The target is a glutamine amidotransferase; the sequence shown may be only one domain of it.

Target sequence: MPAAPSALRLAVVEVTRSRPHDSAYHSYIDLLNSRVVREAEAQGYSVSRIAAADVGAEALLESTRDADAIVVMGGEDIAPRFYGGASEYPSQGRHFEVADEAQIALVRRAVETSTPLLGICRGLQIINVALGGTLVQDIGTETIHKNLDVPVDETMAGHDVAVRASSRLAATLGASVVVQSAHHQAVDALGSGLVVVATAADGLPEAVEHVSAPIIGIQWHPEDPGAPVGQLELLLAALHRDEALAA

Starting nanobody, with residues in both chains numbered sequentially: QVQLVESGGGSVQAGGSLRLSCAASGSISSFYAVGWFRQAPGKEREGVAALNLDFGKTYYADSVKGRFTVSLDNAKNTVYLQMNSLKPEDTALYYCAAFREIRALLFRPDYYDYWGQGTQVTVSA

This is the structural model for those sequences.
Amino acid sequence: MPAAPSALRLAVVEVTRSRPHDSAYHSYIDLLNSRVVREAEAQGYSVSRIAAADVGAEALLESTRDADAIVVMGGEDIAPRFYGGASEYPSQGRHFEVADEAQIALVRRAVETSTPLLGICRGLQIINVALGGTLVQDIGTETIHKNLDVPVDETMAGHDVAVRASSRLAATLGASVVVQSAHHQAVDALGSGLVVVATAADGLPEAVEHVSAPIIGIQWHPEDPGAPVGQLELLLAALHRDEALAA
Amino acid sequence: QVQLVESGGGSVQAGGSLRLSCAASGSISSFYAVGWFRQAPGKEREGVAALNLDFGKTYYADSVKGRFTVSLDNAKNTVYLQMNSLKPEDTALYYCAAFREIRALLFRPDYYDYWGQGTQVTVSA
């Protein structure tokens, strides 16, 4: 019998492991990140969970050099200087510029090396900014994209997205998907090599794919406990699928 | 360079209908989005309806949803705005606009690179 191959390596990259200023948010984010780790392990990945702000760009790039796939998790707003945005904006969140710089560098390398990468929420925005795109800094308070004035574990709002039928995302999830969302920012001008593959009912872009690299970003949270059963599982399984056979 | 020309404006009583046309001098299918905007005297220009040509989907401001419909006639290189159940507050100068580069917010006027000259719609009580 042939020897079993070594487990594929997946890097789950988050912003930080320490939020003493907001322990409720940190606990909820940790729940979300842990669900991705658990599901990836259940699929047979050898998982490394890395906090970009805690280690910085050099260490992040080094520790992920041999990753077979990457997931960039949600979290805080990207600092405006990385996309040329206004330094102050409505509902401005906290910035972790070390994480911003490190995750941008990681995405740029993943594009160059064609390393499979899934960006979730902030992770989609990092993909866009890494490739030269911009963000809408605040989508406003009258929104389908999150619940307002509630505890952090109730911020997720359910809504539909339309997915481009020809996209790899549609092949994974179908052309109409119910999602869980909590975001106040969105991609605006697209980075080089990206196409929009999903939109919300108000027209807001909800997912992007890279035209030649196995990079996909989604604005919603498939890892949220309220997400449709199997959604996270399908996205993680598709992350290492042999795309050459599908072409 | 592409030019957009609106037509179909006019005066109508409340409850009436009008159809605006936006004819493009070049291929309208080359745009990412076509939007209809309006500006009433003393007010800022506001988005009314948009067609995302890439997804083939239409979007409407809440104030007109259910009453206004955007459509495309690719053969005539023309986008239409069908306005039904018109109200006096719909009185405004209506503009057709378009842009090519993907941008998120379809109702932001500063995203639009190509504009028509506008056509007046007046709805009397």

All structures here are models, and whether a change raised, lowered or preserved binding was estimated by computation, not measured.

## Design 1: A104L

The first working design was the starting nanobody itself. This replacement put leucine in place of A104, in the third binding loop, CDR3. The alanine lay against target residues D188 and P205, and its backbone formed a hydrogen bond to D188. Leucine keeps the side chain nonpolar but makes it considerably larger.

Predicted affinity was much lower, so A104 stayed. The model gave no dependable placement for the leucine variant, so its contacts cannot be read. A likely reason is size: a small side chain lets the loop sit close to D188, and a larger one may not fit.

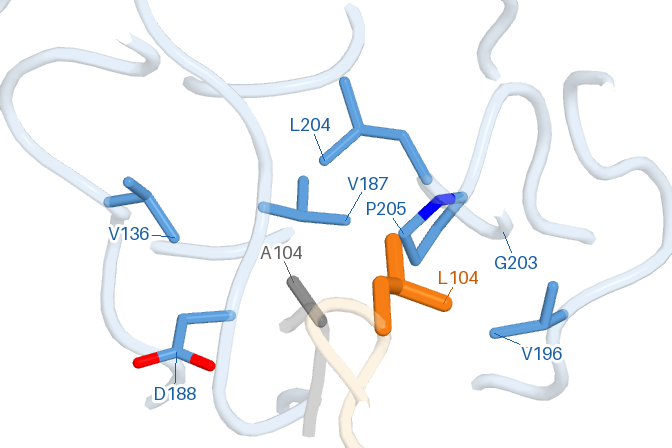
A104L laid onto the earlier design's pose, with the old side chain in gray, the new one in orange and target residues V136, V187, D188, V196, G203, L204 and P205 in blue. Here and below, any dashes link polar atoms that lie close in one sampled model; some don't hold up in repeat predictions, and the text doesn't count them.

## Design 2: D54Y

D54 sits in the second binding loop, CDR2. Its negatively charged side chain formed a salt bridge with R164, a positively charged residue in a target loop, and its backbone added a hydrogen bond to the same residue. The replacement was tyrosine, which is larger, aromatic and uncharged.

The change was predicted to weaken binding, and the working design kept D54. Y54 still reached R164, with a hydrogen bond and contact along the side chain, but the salt bridge was gone. The probable cost is the lost charge pairing, which the added contact did not make up for in the prediction.

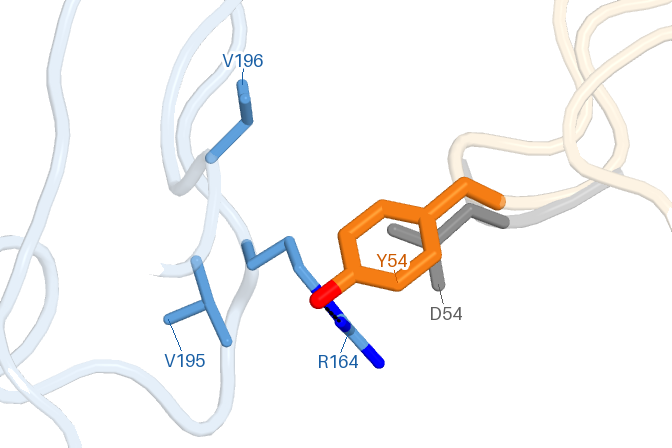
D54Y, shown with target residues R164, V195 and V196.

## Design 3: D54S

The same position was then changed to serine, again in the working design with D54 and its salt bridge to R164. Serine is small and polar, able to hydrogen bond but carrying no charge.

This replacement, too, was predicted to impair binding, and it was not carried forward. S54 kept a hydrogen bond to R164 and nothing more. Tyrosine and serine differ greatly in size, yet both lack the negative charge, which suggests that charge is what matters opposite R164.

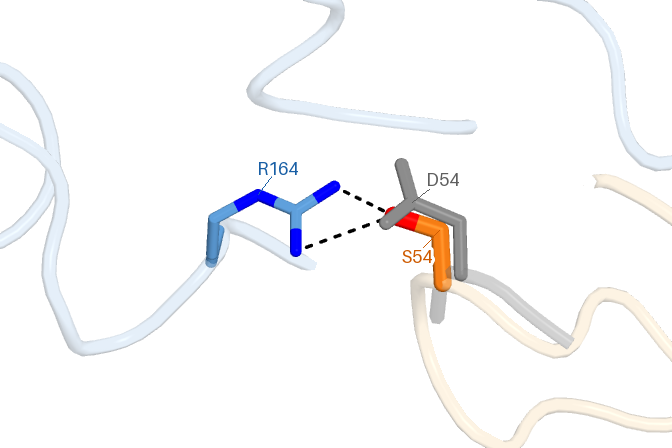
D54S, shown with target residue R164.

## Design 4: F55K

Next to D54 in CDR2 is F55, whose aromatic ring covered a broad patch of the target: R164, V196, V197, A198 and T199. The replacement was lysine, a long side chain ending in a positive charge.

Predicted affinity fell by a large margin, and F55 was retained. The variant had no pose reliable enough to list its contacts. The chemistry offers a plausible explanation: lysine brings a positive charge to a patch that is mostly nonpolar and already includes the positively charged R164.

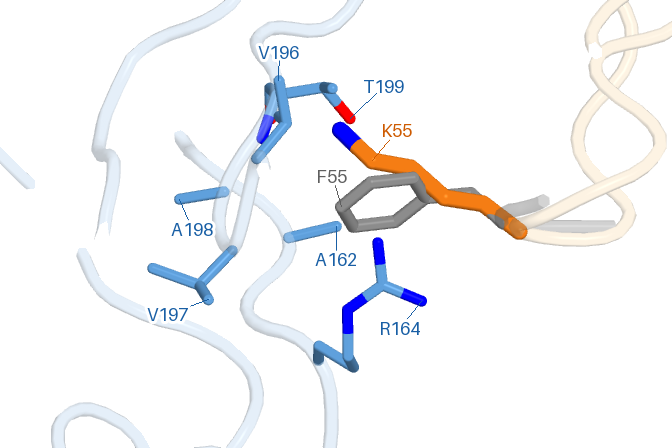
F55K laid onto the earlier design's pose, with target residues A162, R164, V196, V197, A198 and T199.

## Design 5: L105N

L105, in CDR3, rested its nonpolar side chain against V136, a valine in one of the target's strands. The replacement was asparagine, which is similar in size but polar.

Binding was predicted to be far weaker, so the working design did not change. No trustworthy position emerged for N105. Since the two side chains are close in size, the likelier problem is polarity: asparagine's amide gains little from a nonpolar neighbor such as V136.

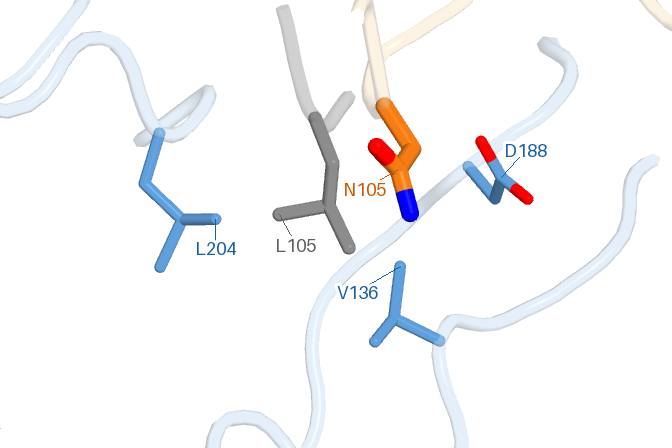
L105N, shown with target residues V136, D188 and L204.

## Design 6: R103N

R103, also in CDR3, paired its positive charge with the negative charge of target D188 in a salt bridge, and its side chain also lay against A189. Asparagine replaced it, giving a shorter side chain that is polar but uncharged.

The replacement was predicted to impair binding severely, and R103 remained. The model could not place N103 with confidence. Asparagine can still hydrogen bond, but it cannot form a salt bridge with D188, and that loss probably accounts for much of the drop.

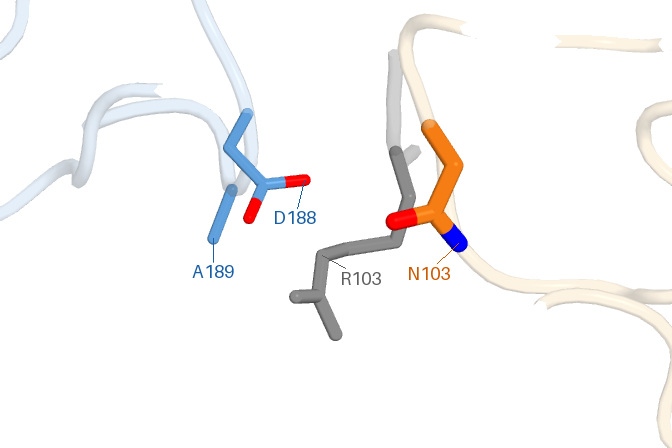
R103N, shown with target residues D188 and A189.

## Design 7: A104K

Position 104 was revisited, this time with lysine. In the working design, A104 still touched D188 and P205 and held its backbone hydrogen bond to D188. Lysine is much larger than alanine, but its positive charge could in principle attract the negative D188.

Predicted affinity was again much lower, and alanine stayed in place. As with leucine, the modelled pose was too uncertain to interpret. Any attraction to D188 evidently did not rescue the variant in the prediction, which is consistent with a limit on size at this position.

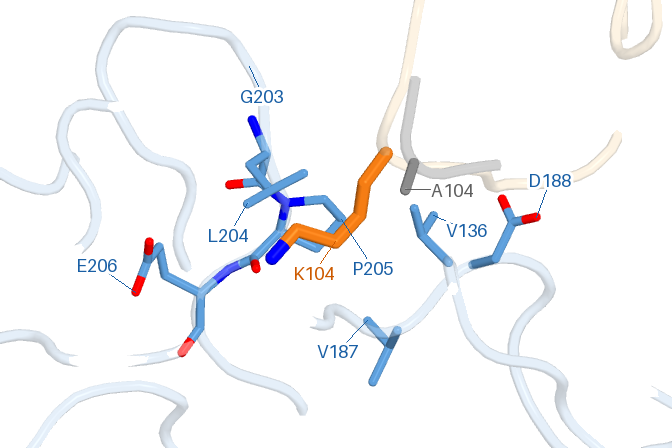
A104K laid onto the earlier design's pose, with target residues V136, V187, D188, G203, L204, P205 and E206.

## Design 8: Y32M

Y32 belongs to the first binding loop, CDR1, and made only a glancing contact with V196 on the target. Methionine replaced it, exchanging an aromatic ring with a hydroxyl group for a flexible, nonpolar chain.

The predicted loss of binding was large, and the working design kept Y32. M32 had no well-determined placement. So slight a contact does not explain so large a drop; the tyrosine may matter in ways that a list of target contacts does not capture.

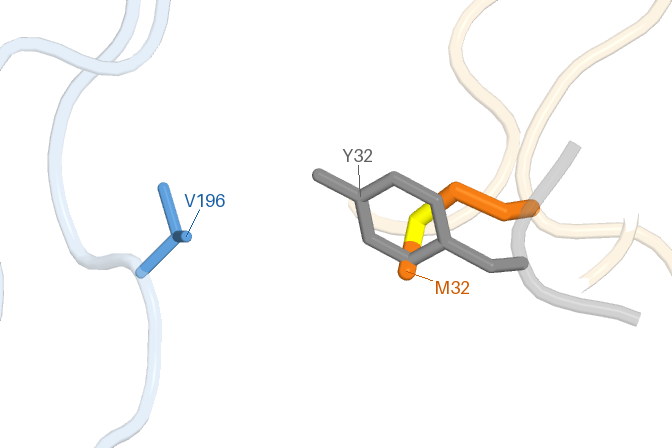
Y32M, shown with target residue V196.

## Design 9: I102P

I102, near the middle of CDR3, lay against L190 and V196 of the target, a purely nonpolar contact. The replacement was proline, which is also nonpolar but smaller, with a ring that restricts its backbone.

This design was predicted to strengthen binding, and I102P was carried forward into the working design. P102 touched the same two residues, L190 and V196, so the contacts themselves do not explain the gain. One possibility is that proline's stiffer backbone helps hold the loop in a suitable shape.

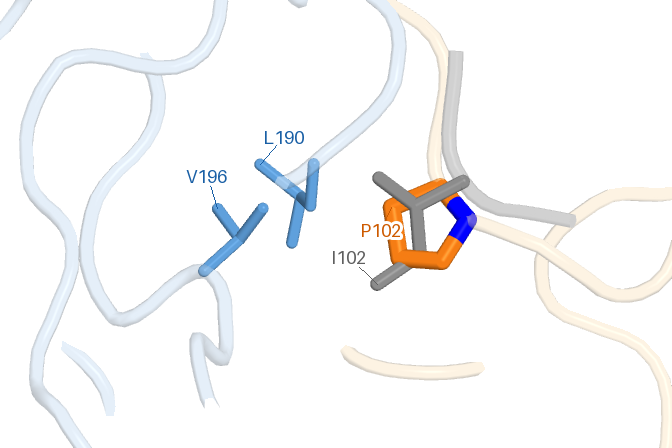
I102P, shown with target residues L190 and V196.

## Design 10: L105Y

With P102 now in place, position 105 was changed again. L105 still rested against V136. Tyrosine is larger than leucine and aromatic, and it carries a polar hydroxyl group.

Predicted affinity was far lower than that of the working design, which kept leucine. No contacts could be assigned to Y105 with confidence. A tentative reason is that the hydroxyl puts a polar group where leucine had offered only a nonpolar surface.

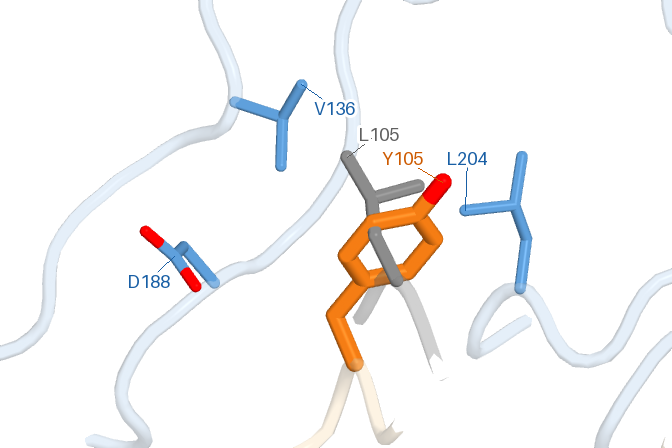
L105Y, shown with target residues V136, D188 and L204.

## Design 11: A33L

A33, in CDR1 beside Y32, had no lasting contact with the target. Leucine replaced it, keeping the position nonpolar but adding bulk.

The replacement was predicted to improve binding, and the working design now carried both I102P and A33L. L33 made no lasting target contact either, and elsewhere A104 lost its contact with P205. The contacts therefore leave the gain unexplained. Any benefit is presumably indirect, perhaps through the extra nonpolar bulk supporting the nanobody's own loops.

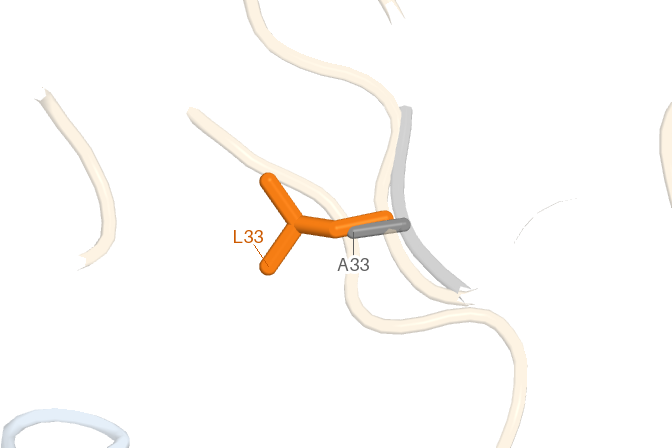
A33L, with no target residue close enough to be drawn.

## Design 12: F55L

F55 still spread over R164, V196, V197, A198 and T199 in the updated working design. Here it became leucine, which stays nonpolar but is smaller and has no aromatic ring.

Binding was predicted to weaken greatly, and phenylalanine was kept. L55 touched only R164 and T199, losing V196, V197 and A198 between them. Being nonpolar was apparently not enough; the breadth of the aromatic ring seems to be what covers this patch.

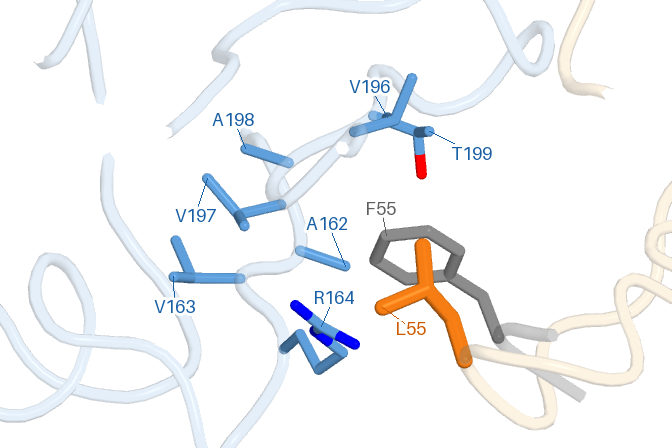
F55L, shown with target residues A162, V163, R164, V196, V197, A198 and T199.

## Design 13: Y32I

In the current working design, Y32 lightly touched both V196 and T199. Isoleucine replaced it, again removing the ring and the hydroxyl group, this time for a compact, branched side chain.

Predicted affinity dropped sharply, so Y32 stayed. I32 had no lasting target contact, and A104, over in CDR3, lost its backbone hydrogen bond to D188. Methionine and isoleucine are both nonpolar and both lack the aromatic ring and hydroxyl, so one or both of those features probably matter here.

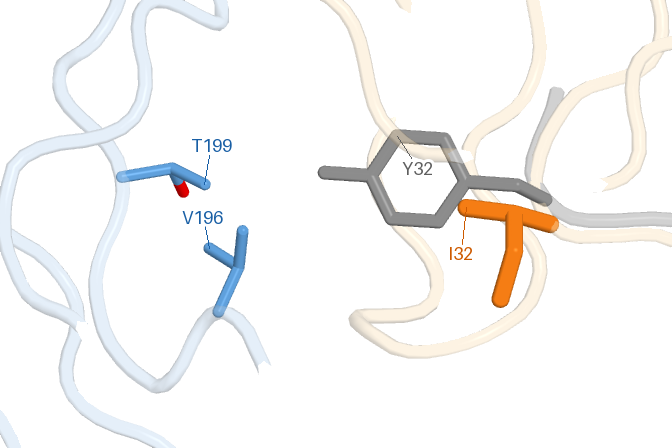
Y32I, shown with target residues V196 and T199.

## Design 14: R103I

R103 continued to form its salt bridge with D188 and to lie against A189. The replacement was isoleucine, which is nonpolar and uncharged.

The change was predicted to impair binding by a wide margin and was not adopted. I103 made only passing contact with G203 and P205, while neighboring A104 lost both its backbone hydrogen bond to D188 and its contact with that residue. As with asparagine, the missing positive charge is the simplest explanation.

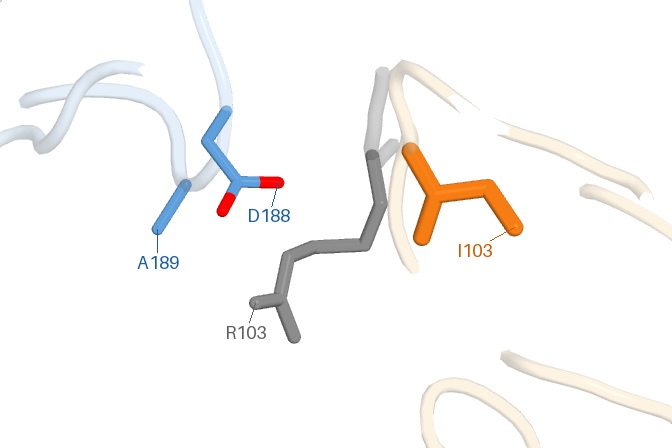
R103I, shown with target residues D188 and A189.

## Design 15: A104D

By this stage A104 touched D188 alone, still with its backbone hydrogen bond. Aspartate replaced it, adding a negative charge and a modest increase in size.

Predicted affinity was much lower, and A104 was retained. The variant's pose was too unsure to yield contacts. Aspartate would bring a negative charge close to the negative D188, so repulsion probably adds to the problem of size.

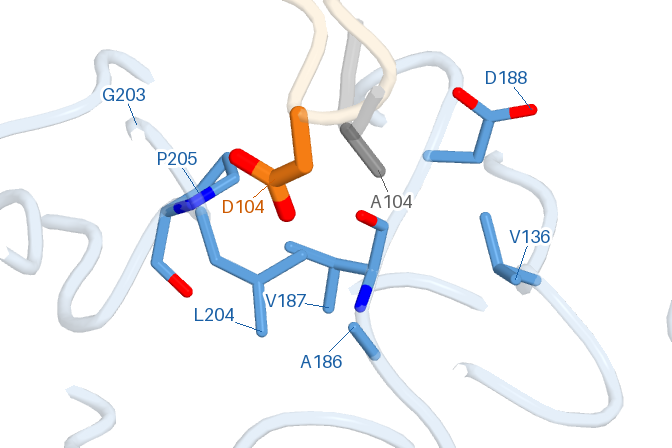
A104D laid onto the earlier design's pose, with target residues V136, A186, V187, D188, G203, L204 and P205.

## Design 16: L105F

L105 met V136 as before. Phenylalanine replaced it: larger and aromatic like tyrosine, but without the hydroxyl group.

Predicted affinity was essentially unchanged, and the working design kept L105. F105 touched V136 and also reached I139 and L204, yet the extra contacts brought no predicted gain. Because phenylalanine was tolerated and tyrosine was not, the hydroxyl is a more likely culprit than the ring.

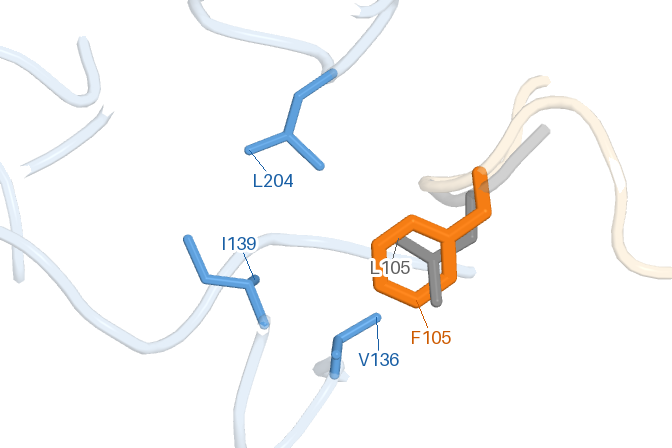
L105F, shown with target residues V136, I139 and L204.

## The best design

The best design carried two replacements, I102P and A33L, and its predicted affinity was much higher than that of the starting nanobody.

Final sequence: QVQLVESGGGSVQAGGSLRLSCAASGSISSFYLVGWFRQAPGKEREGVAALNLDFGKTYYADSVKGRFTVSLDNAKNTVYLQMNSLKPEDTALYYCAAFREPRALLFRPDYYDYWGQGTQVTVSA

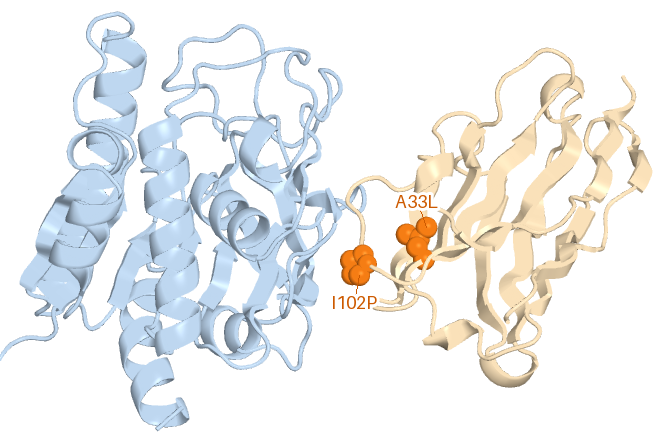
The whole final complex, with the target in pale blue, the binder in pale orange and the side chains that differ from the start as orange spheres.

## What this target wants from a binder

The predictions favor a binder that matches charge at two points and fills the nonpolar surface around them. Opposite R164, they favor a negative side chain at position 54; uncharged tyrosine and serine both weakened predicted binding. Opposite D188, they favor a positive one at 103, where asparagine and isoleucine both did badly.

At position 55, a broad aromatic side chain suits the patch from V196 to T199, and neither lysine nor the smaller leucine replaced it well. Position 105, facing V136, favors a fully nonpolar side chain: leucine and phenylalanine were about equal, while asparagine and tyrosine were poor. Position 104 favors alanine, since leucine, lysine and aspartate all cost a great deal, and bulk or negative charge beside D188 is best avoided.

Other lessons are less certain. Tyrosine is favored at 32 over methionine and isoleucine, although its target contacts are slight. Proline at 102 and leucine at 33 each raised predicted affinity without new target contacts, so their benefit may lie in the nanobody's own loops. Y59, which lies against A201, D202 and G203, and Y111, which hydrogen bonds to D188, also belong to the modelled interface, but neither was varied, so their importance remains open.